# Fitting a nanobody to a STAS domain

How does a binder cover a greasy patch ringed with charges? This site on a STAS domain-containing protein from Pseudomonadota presents a phenylalanine and several leucines on helices, bordered by arginines and glutamates.

Target: MVYGFLNAFWRHSRQFRTPPGVRSSMATPPIQSVALPRIVDLDALDALREALLDALHAGPVEISAAAVERMSTNGLFMLLSAAETARRAGSELSIVKTSDAVRAAIARLGLAEAFAPLSRDR

Starting nanobody: EVQLVESGGGLVQPGGSLRLSCAASDYTFRSYVMGWYRQAPGKGREFVAAIPSSGTAFYADSVKGRFTISRDNSKNTVYLQMNSLRAEDTAVYYCAALDPSGYGPDYWGQGTQVTVSS

In silico complex, binder last:
């Protein structure tokens, strides 16, 4: 279940109220969606780290980077670190959408090979 | 202003080892992602390894298991231990400092030549 509440710059503070009788299955954890903010800078990173860790504890993670207009160096390495955490835990983390800004940042830092296994464009 | 000075390059036989060092001029090194890139003759500069301030290292697939990046914040120095060297590792190796709030490599060293040849 999506449980991490992100700071206001995370698009919106969405209060998720679980309806009665709707809960995560013990056998198949639901996919956790995390949307990256428009600006992934130093100010965003603590909240993003917490949201990613919470999501990884709840199930497989799908990240949307479609809204990203600026991606900092630490933002990219946080995504790689989260992917490594998922891999070591026997779970999955993928990036289901990207933006031109994210692709440019990956190319600028020479990280295309590192990010290729994570990409699942739809 | 951050200045980066690489050392430790040289000529080595295949299967040999080298340890590269990169000394930073400024204590702000501790907040930076430190990395190594290399450029072989006639090719573009490529990523080799990086170590953020958090300490989790990342490597290009071509060097995983052979190269180890580490950092010593007390000495403002980053290291690249290169083992089991191959001819394809021949390149100029560049130290890079990446501002965590920046958008790409912000500072480069002048490079140190590594040549792997019989």
């Amino acid at each position: 279940m999506v449980y991490g509440f992100l700071n206001a710059f995370w698009r919106h503070s969405r209060q998720f109220r679980t309806p009665p009788g709707v809960r995560s299955s013990m056998a198949t954890p639901p996919i956790q969606s995390v949307a990256l903010p428009r600006i992934v800078d130093l100010d965003a990173l603590d909240a993003l780290r917490e949201a990613l860790l919470d999501a990884l504890h709840a199930g497989p993670v799908e990240i949307s980077a479609a809204a990203v207009e600026r991606m900092s160096t630490n933002g990219l390495f946080m995504l790689l670190s989260a992917a490594e955490t998922a891999r070591r835990a026997g779970s999955e983390l993928s990036i289901v959408k990207t933006s031109d800004a994210v692709r440019a940042a990956i190319a600028r830092l020479g990280l295309a090979e590192a990010f290729a296994p994570l990409s699942r464009d739809r | 202003e951050v200045q980066l000075v690489e050392s430790g390059g040289g000529l080595v036989q295949p299967g040999g080892s080298l340890r590269l060092s990169c000394a930073a001029s400024d204590y702000t090194f501790r907040s930076y992602v430190m990395g190594w890139y290399r450029q072989a003759p006639g090719k573009g500069r490529e990523f080799v390894a990086a170590i953020p301030s958090s300490g989790t290292a990342f490597y290009a697939d071509s060097v995983k298991g052979r190269f180890t990046i580490s950092r010593d914040n007390s000495k403002n120095t980053v290291y690249l231990q290169m083992n089991s060297l191959r001819a394809e590792d021949t390149a100029v190796y560049y130290c890079a400092a990446l501002d965590p709030s920046g958008y790409g490599p912000d500072y480069w060293g002048q490079g140190t030549q590594v040549t792997v040849s019989s």

Structures and outcomes are computed rather than measured, with each change in binding reflecting how a prediction rates the variant's interface. Numbering is sequential along each chain.

At the start, the binder's Val33, Ala50, Pro52 and Phe58 surround target Phe77, while its Tyr37, Leu98 and Pro105 meet target Leu109. Its CDR3 loop runs along target Arg70 to Asn74.

## Ala50→Lys, Pro100→Met, Ser101→Arg

What do longer side chains in CDR2 and CDR3 do? Computed binding drops sharply, leaving no reliable pose. Ala50 originally touches target Phe77, Pro100 meets target Asn74, and Ser101 grazes target Leu42 and Ser72. Lysine may suit the aromatic surface poorly, but its effect is not isolated.

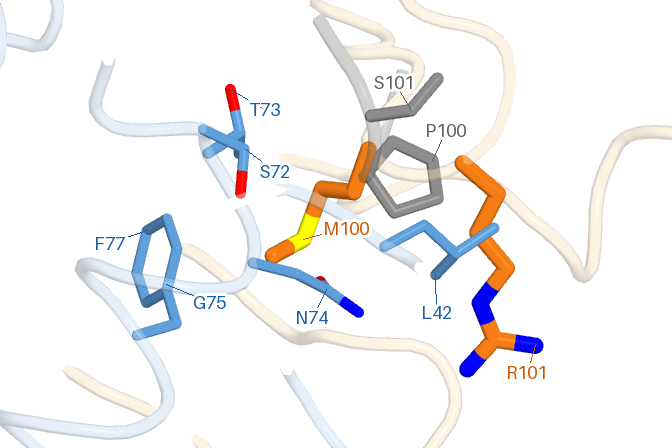
Pro100→Met and Ser101→Arg on the earlier pose near target Leu42, Ser72 and Asn74, with old side chains gray, new ones orange and target residues blue. In every panel, a dashed line is a polar contact in that particular model; the text goes by what most predictions agree on, which may be fewer bonds.

## Ala50→Glu, Asp99→Gly, Ser101→Ile

What about glutamate at 50, with glycine and isoleucine in CDR3? This candidate badly underperforms the start in silico and cannot be placed with confidence. Asp99 and Ser101 only skim the target beforehand. Burying a charge beside target Phe77, or loosening the loop with glycine, could be responsible.

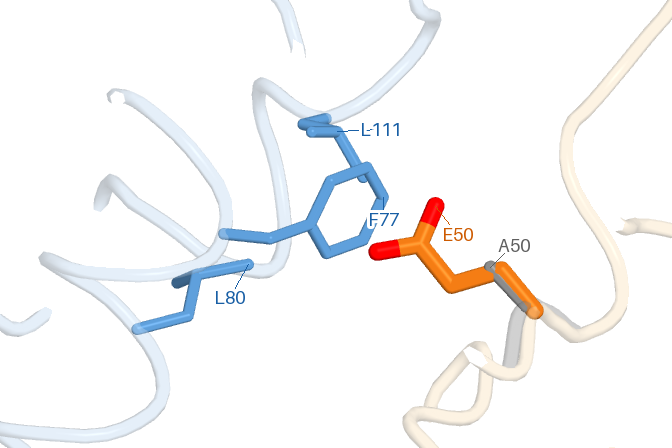
Ala50→Glu on the earlier pose, with target Phe77, Leu80 and Leu111.

## Pro100→Val

How does valine compare with this CDR3 proline? Predicted binding is greatly improved, making this the best design so far. Valine keeps the contact and backbone hydrogen bond with target Asn74, adds a backbone bond to Thr73, and reaches Leu42. Unlike proline, it has an amide hydrogen to donate, which probably helps outweigh losses elsewhere, including binder Gly102's bond to Thr73.

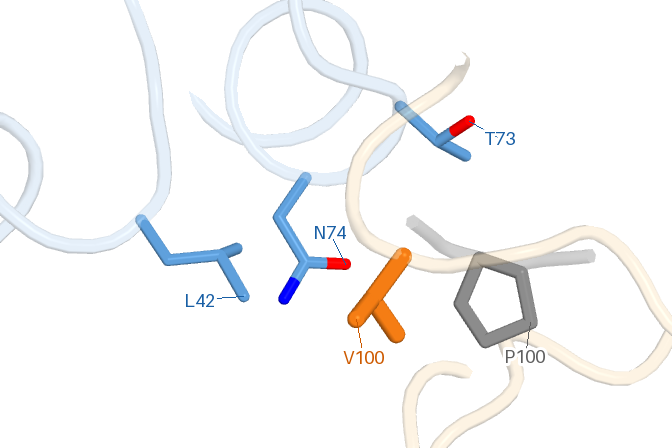
Pro100→Val with target Leu42, Thr73 and Asn74.

## Tyr103→Lys, Asp106→Asn

With Val100 carried forward, does a more positive CDR3 help? The pair is predicted to destabilize the complex severely, and no dependable pose emerges. Beforehand, Tyr103 lies against target Arg70 and Met71, and Asp106 forms a salt bridge with target Arg108. Lysine may repel Arg70, while asparagine lacks the charge for that bridge.

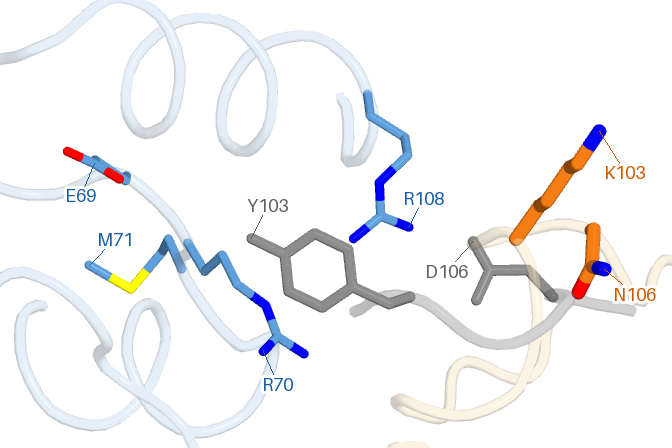
Tyr103→Lys and Asp106→Asn on the earlier pose, with target Arg70, Met71 and Arg108.

## Asp99→Thr

Can threonine stand in for this CDR3 aspartate? Computed binding goes far down. Position 99 loses its backbone hydrogen bond to target Thr73, and binder Asp61 approaches the like-charged target Glu113, although some packing is gained elsewhere. Because the lost bond belongs to the backbone, the mutation probably alters the loop's shape.

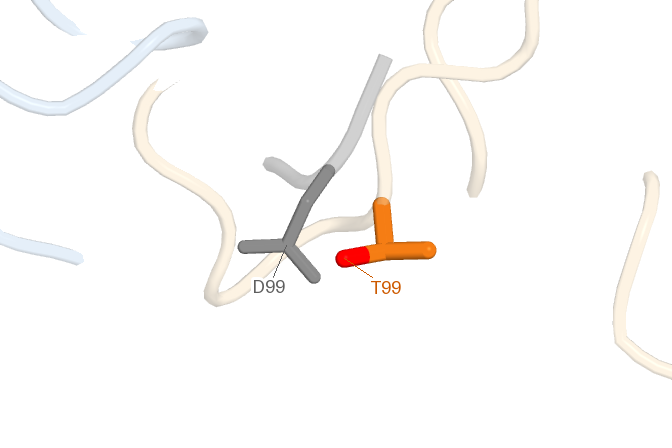
Asp99→Thr, with no target residue near enough to draw.

## Ser54→Asn, Phe58→Leu

What follows from these CDR2 mutations? Computed binding goes up, and both join the best design so far. Position 54 has no lasting target contact either way, and Leu58 touches target Phe77, Leu80 and Ser81 just as phenylalanine does. Leucine may fit the helix more comfortably, but the contacts do not explain the gain.

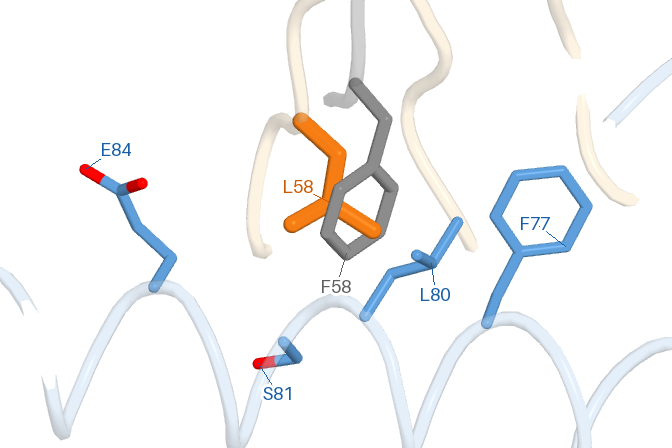
Phe58→Leu with target Phe77, Leu80, Ser81 and Glu84.

## Asn54→Gln, Gly102→Ser

Is there room for a little more side chain at each position? Predicted binding is greatly reduced, and the placement becomes uncertain. Asn54 has no steady partner to lose, whereas Gly102's backbone hydrogen-bonds to target Arg108. That arrangement may depend on glycine's flexibility.

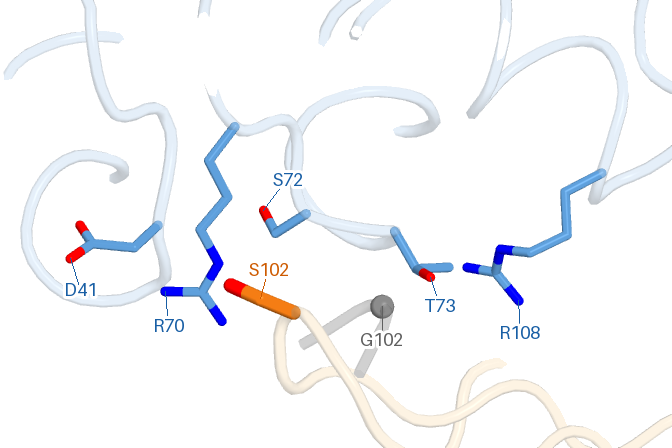
Gly102→Ser on the earlier pose, with target Arg70, Thr73 and Arg108.

## Leu58→Arg

Does arginine suit this CDR2 position? It underperforms by a wide margin in silico, without a trustworthy pose. Leucine rests against target Phe77, Leu80 and Ser81, a largely nonpolar surface that probably accommodates a charge poorly, even with target Glu84 nearby.

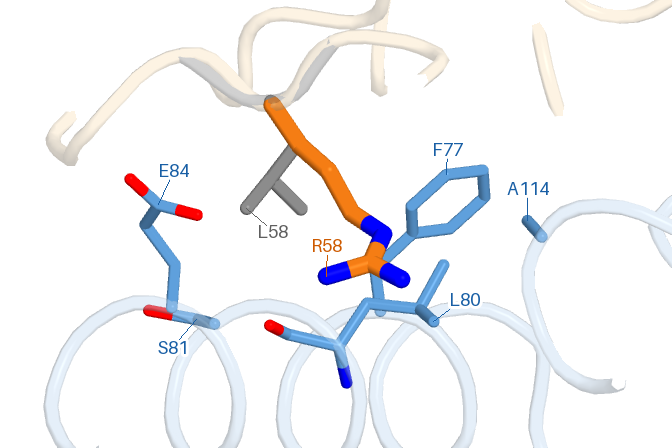
Leu58→Arg on the earlier pose, with target Phe77, Leu80 and Glu84.

## Leu98→Phe, Val100→Arg

How do bulkier CDR3 residues fare? Computed binding falls steeply, and the docking is unresolved. Leu98 normally contacts target Phe77 and Leu109, while Val100 meets target Leu42 and Asn74. The ring may crowd its neighbors, or arginine may bring charge against Leu42.

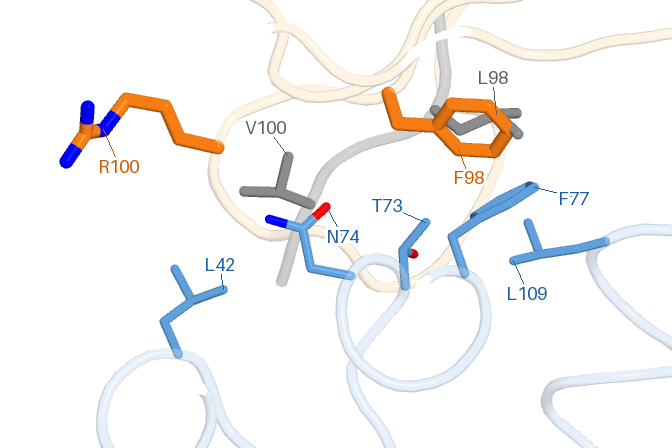
Leu98→Phe and Val100→Arg on the earlier pose, with target Leu42, Phe77 and Leu109.

## Asp99→Gln, Tyr103→Glu, Asp106→Val

What if CDR3's negative charge is redistributed? The mutations are predicted to destabilize the complex strongly. Gln99 keeps the backbone bond to target Thr73, and Glu103 replaces tyrosine's hydrogen bond and packing at target Arg70 with a salt bridge. Val106, however, loses the bridge to target Arg108 and merely brushes it and Leu109. That loss may outweigh the new pairing.

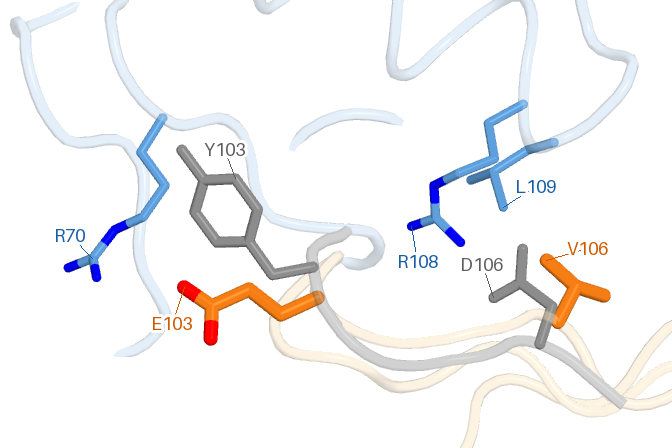
Tyr103→Glu and Asp106→Val with target Arg70, Arg108 and Leu109, the old binder overlaid on the new pose.

## Ala50→Met, Tyr103→Gln

Do uncharged replacements work here? Predicted binding is much reduced. Met50 reaches target Leu111 as well as Phe77, and Gln103 touches target Arg70 without tyrosine's hydrogen bond. The binder shifts, separating its Leu58 from target Ser81 and breaking its Lys64 salt bridge to target Glu84. Methionine's bulk may be what displaces it.

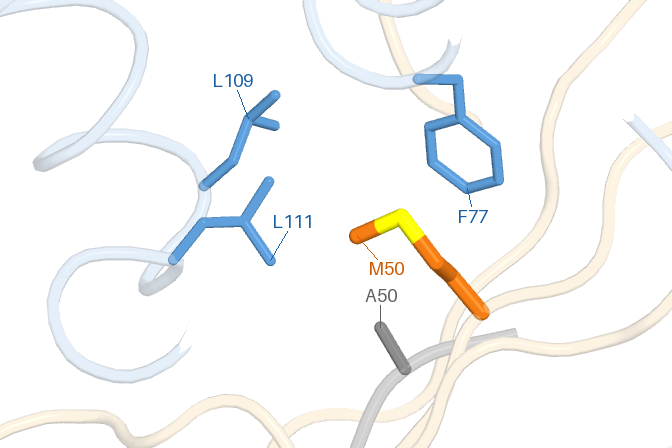
Ala50→Met with target Phe77, Leu109 and Leu111.

## Gly102→Asp

Can an aspartate make use of the nearby target arginines? Computed binding goes down markedly. Glycine's backbone bond to target Arg108 disappears, and aspartate only grazes that residue, Arg70, Met71 and Ser72. Together with the serine candidate, this suggests that the loop favors glycine here.

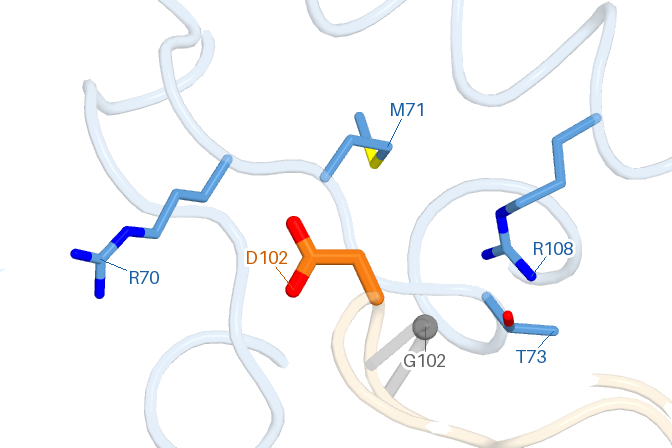
Gly102→Asp with target Arg70, Met71, Thr73 and Arg108.

## Leu98→Arg

What does arginine do near the base of CDR3? This candidate falls far short of the best design so far in silico, with no credible pose. Leucine's partners are target Phe77 and Leu109, and burying a charge between them is probably costly.

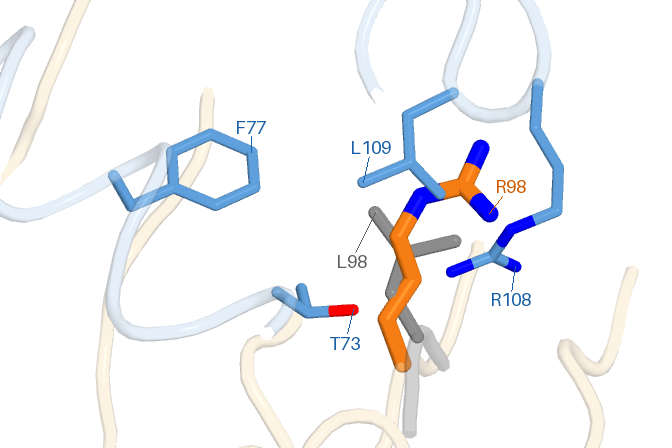
Leu98→Arg on the earlier pose, with target Phe77, Arg108 and Leu109.

## Leu58→Lys, Asp106→Tyr

How do lysine in CDR2 and tyrosine in CDR3 combine? A large loss of binding is predicted, and the binder's position is unclear. Lysine puts a charge where leucine meets target Phe77 and Leu80, and tyrosine cannot reproduce aspartate's salt bridge to target Arg108. Either could account for the result.

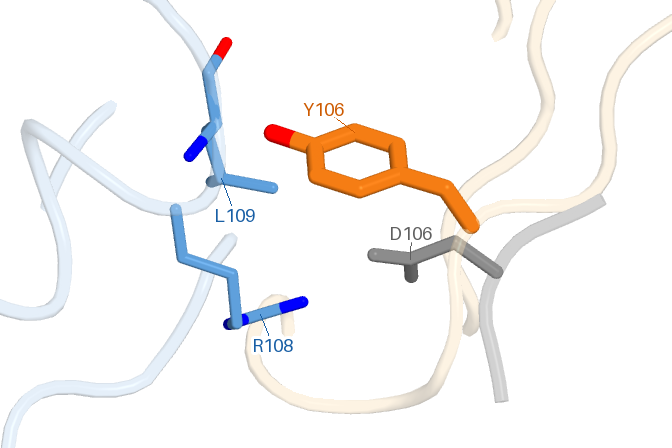
Asp106→Tyr on the earlier pose, with target Arg108 and Leu109.

## Pro52→Leu, Thr56→Ser, Tyr103→Glu

What happens when Glu103 comes with CDR2 mutations? The trio is predicted to stabilize the complex and is carried forward. Leu52 settles against target Phe77, which proline by now only skims. Ser56 gives up threonine's faint contact with target Ser81, and Glu103 just brushes target Arg70, losing tyrosine's hydrogen bond. Better cover of Phe77 is a plausible cause, though no candidate isolates it.

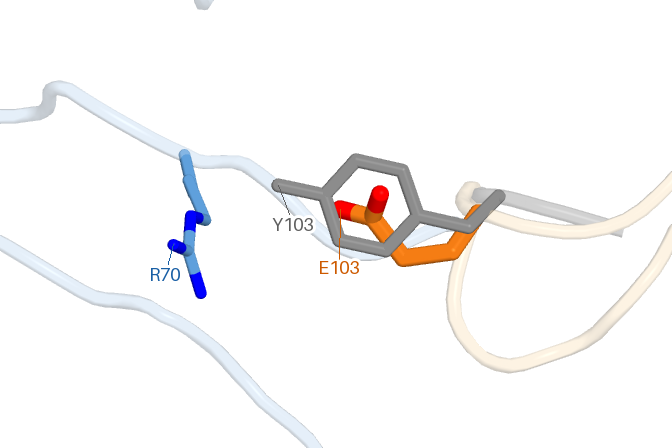
Tyr103→Glu with target Arg70.

## Ala50→Tyr, Val100→Trp

Can large aromatic rings extend the interface? Computed binding is far lower, and no convincing pose remains. Ala50 already touches target Phe77, and Val100 fits against target Leu42 and Asn74 while bonding to the target backbone. Either ring may be too large for its space.

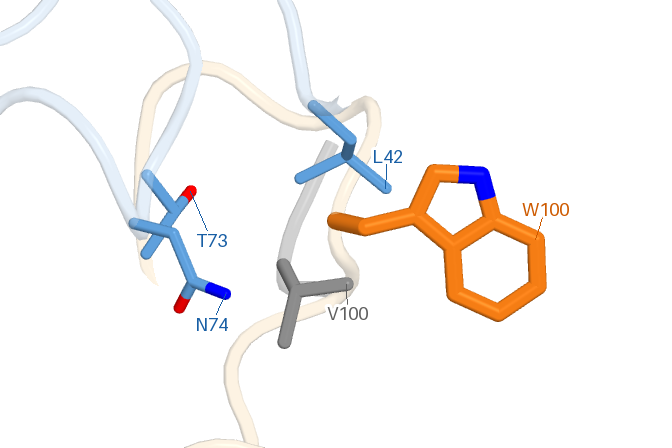
Val100→Trp on the earlier pose, with target Leu42, Thr73 and Asn74.

## What does this target want from a binder?

The best design overall carries Pro52→Leu, Ser54→Asn, Thr56→Ser, Phe58→Leu, Pro100→Val and Tyr103→Glu. It far outperforms the start in silico, and its interface is predicted with confidence.

Final nanobody: EVQLVESGGGLVQPGGSLRLSCAASDYTFRSYVMGWYRQAPGKGREFVAAILSNGSALYADSVKGRFTISRDNSKNTVYLQMNSLRAEDTAVYYCAALDVSGEGPDYWGQGTQVTVSS

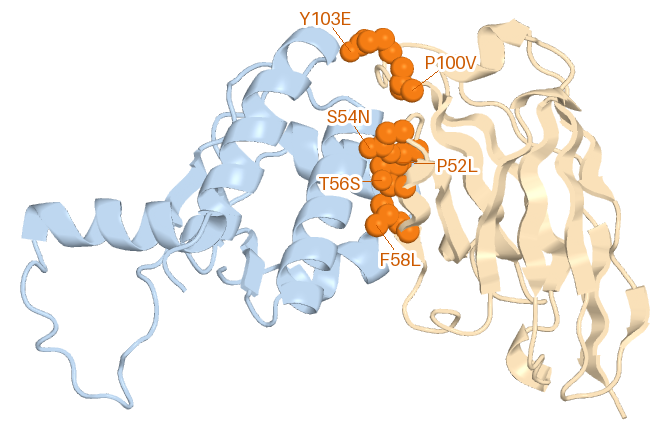
The final complex, with the target pale blue, the binder pale orange and side chains that differ from the start as orange spheres.

The predictions favor a nonpolar cradle around target Phe77, built from binder Val33, Phe47, a small Ala50, and leucines at 52, 58 and 98. Binder Tyr37 and Leu98 also cover target Leu109.

In CDR3, they favor a compact valine at 100 whose backbone can pair with target Thr73 and Asn74, along with aspartate at 99 and glycine at 102. Charges fit at the rim, where binder Asp106 pairs with target Arg108 and binder Lys64 with target Glu84. Binder positions 54, 56 and 103 make little contact in the final complex.

The predictions argue against charge at binder positions 58 and 98. With less certainty, because those mutations come in groups, they also disfavor bulk or charge at 50 and 100, and removal of the acid at 106.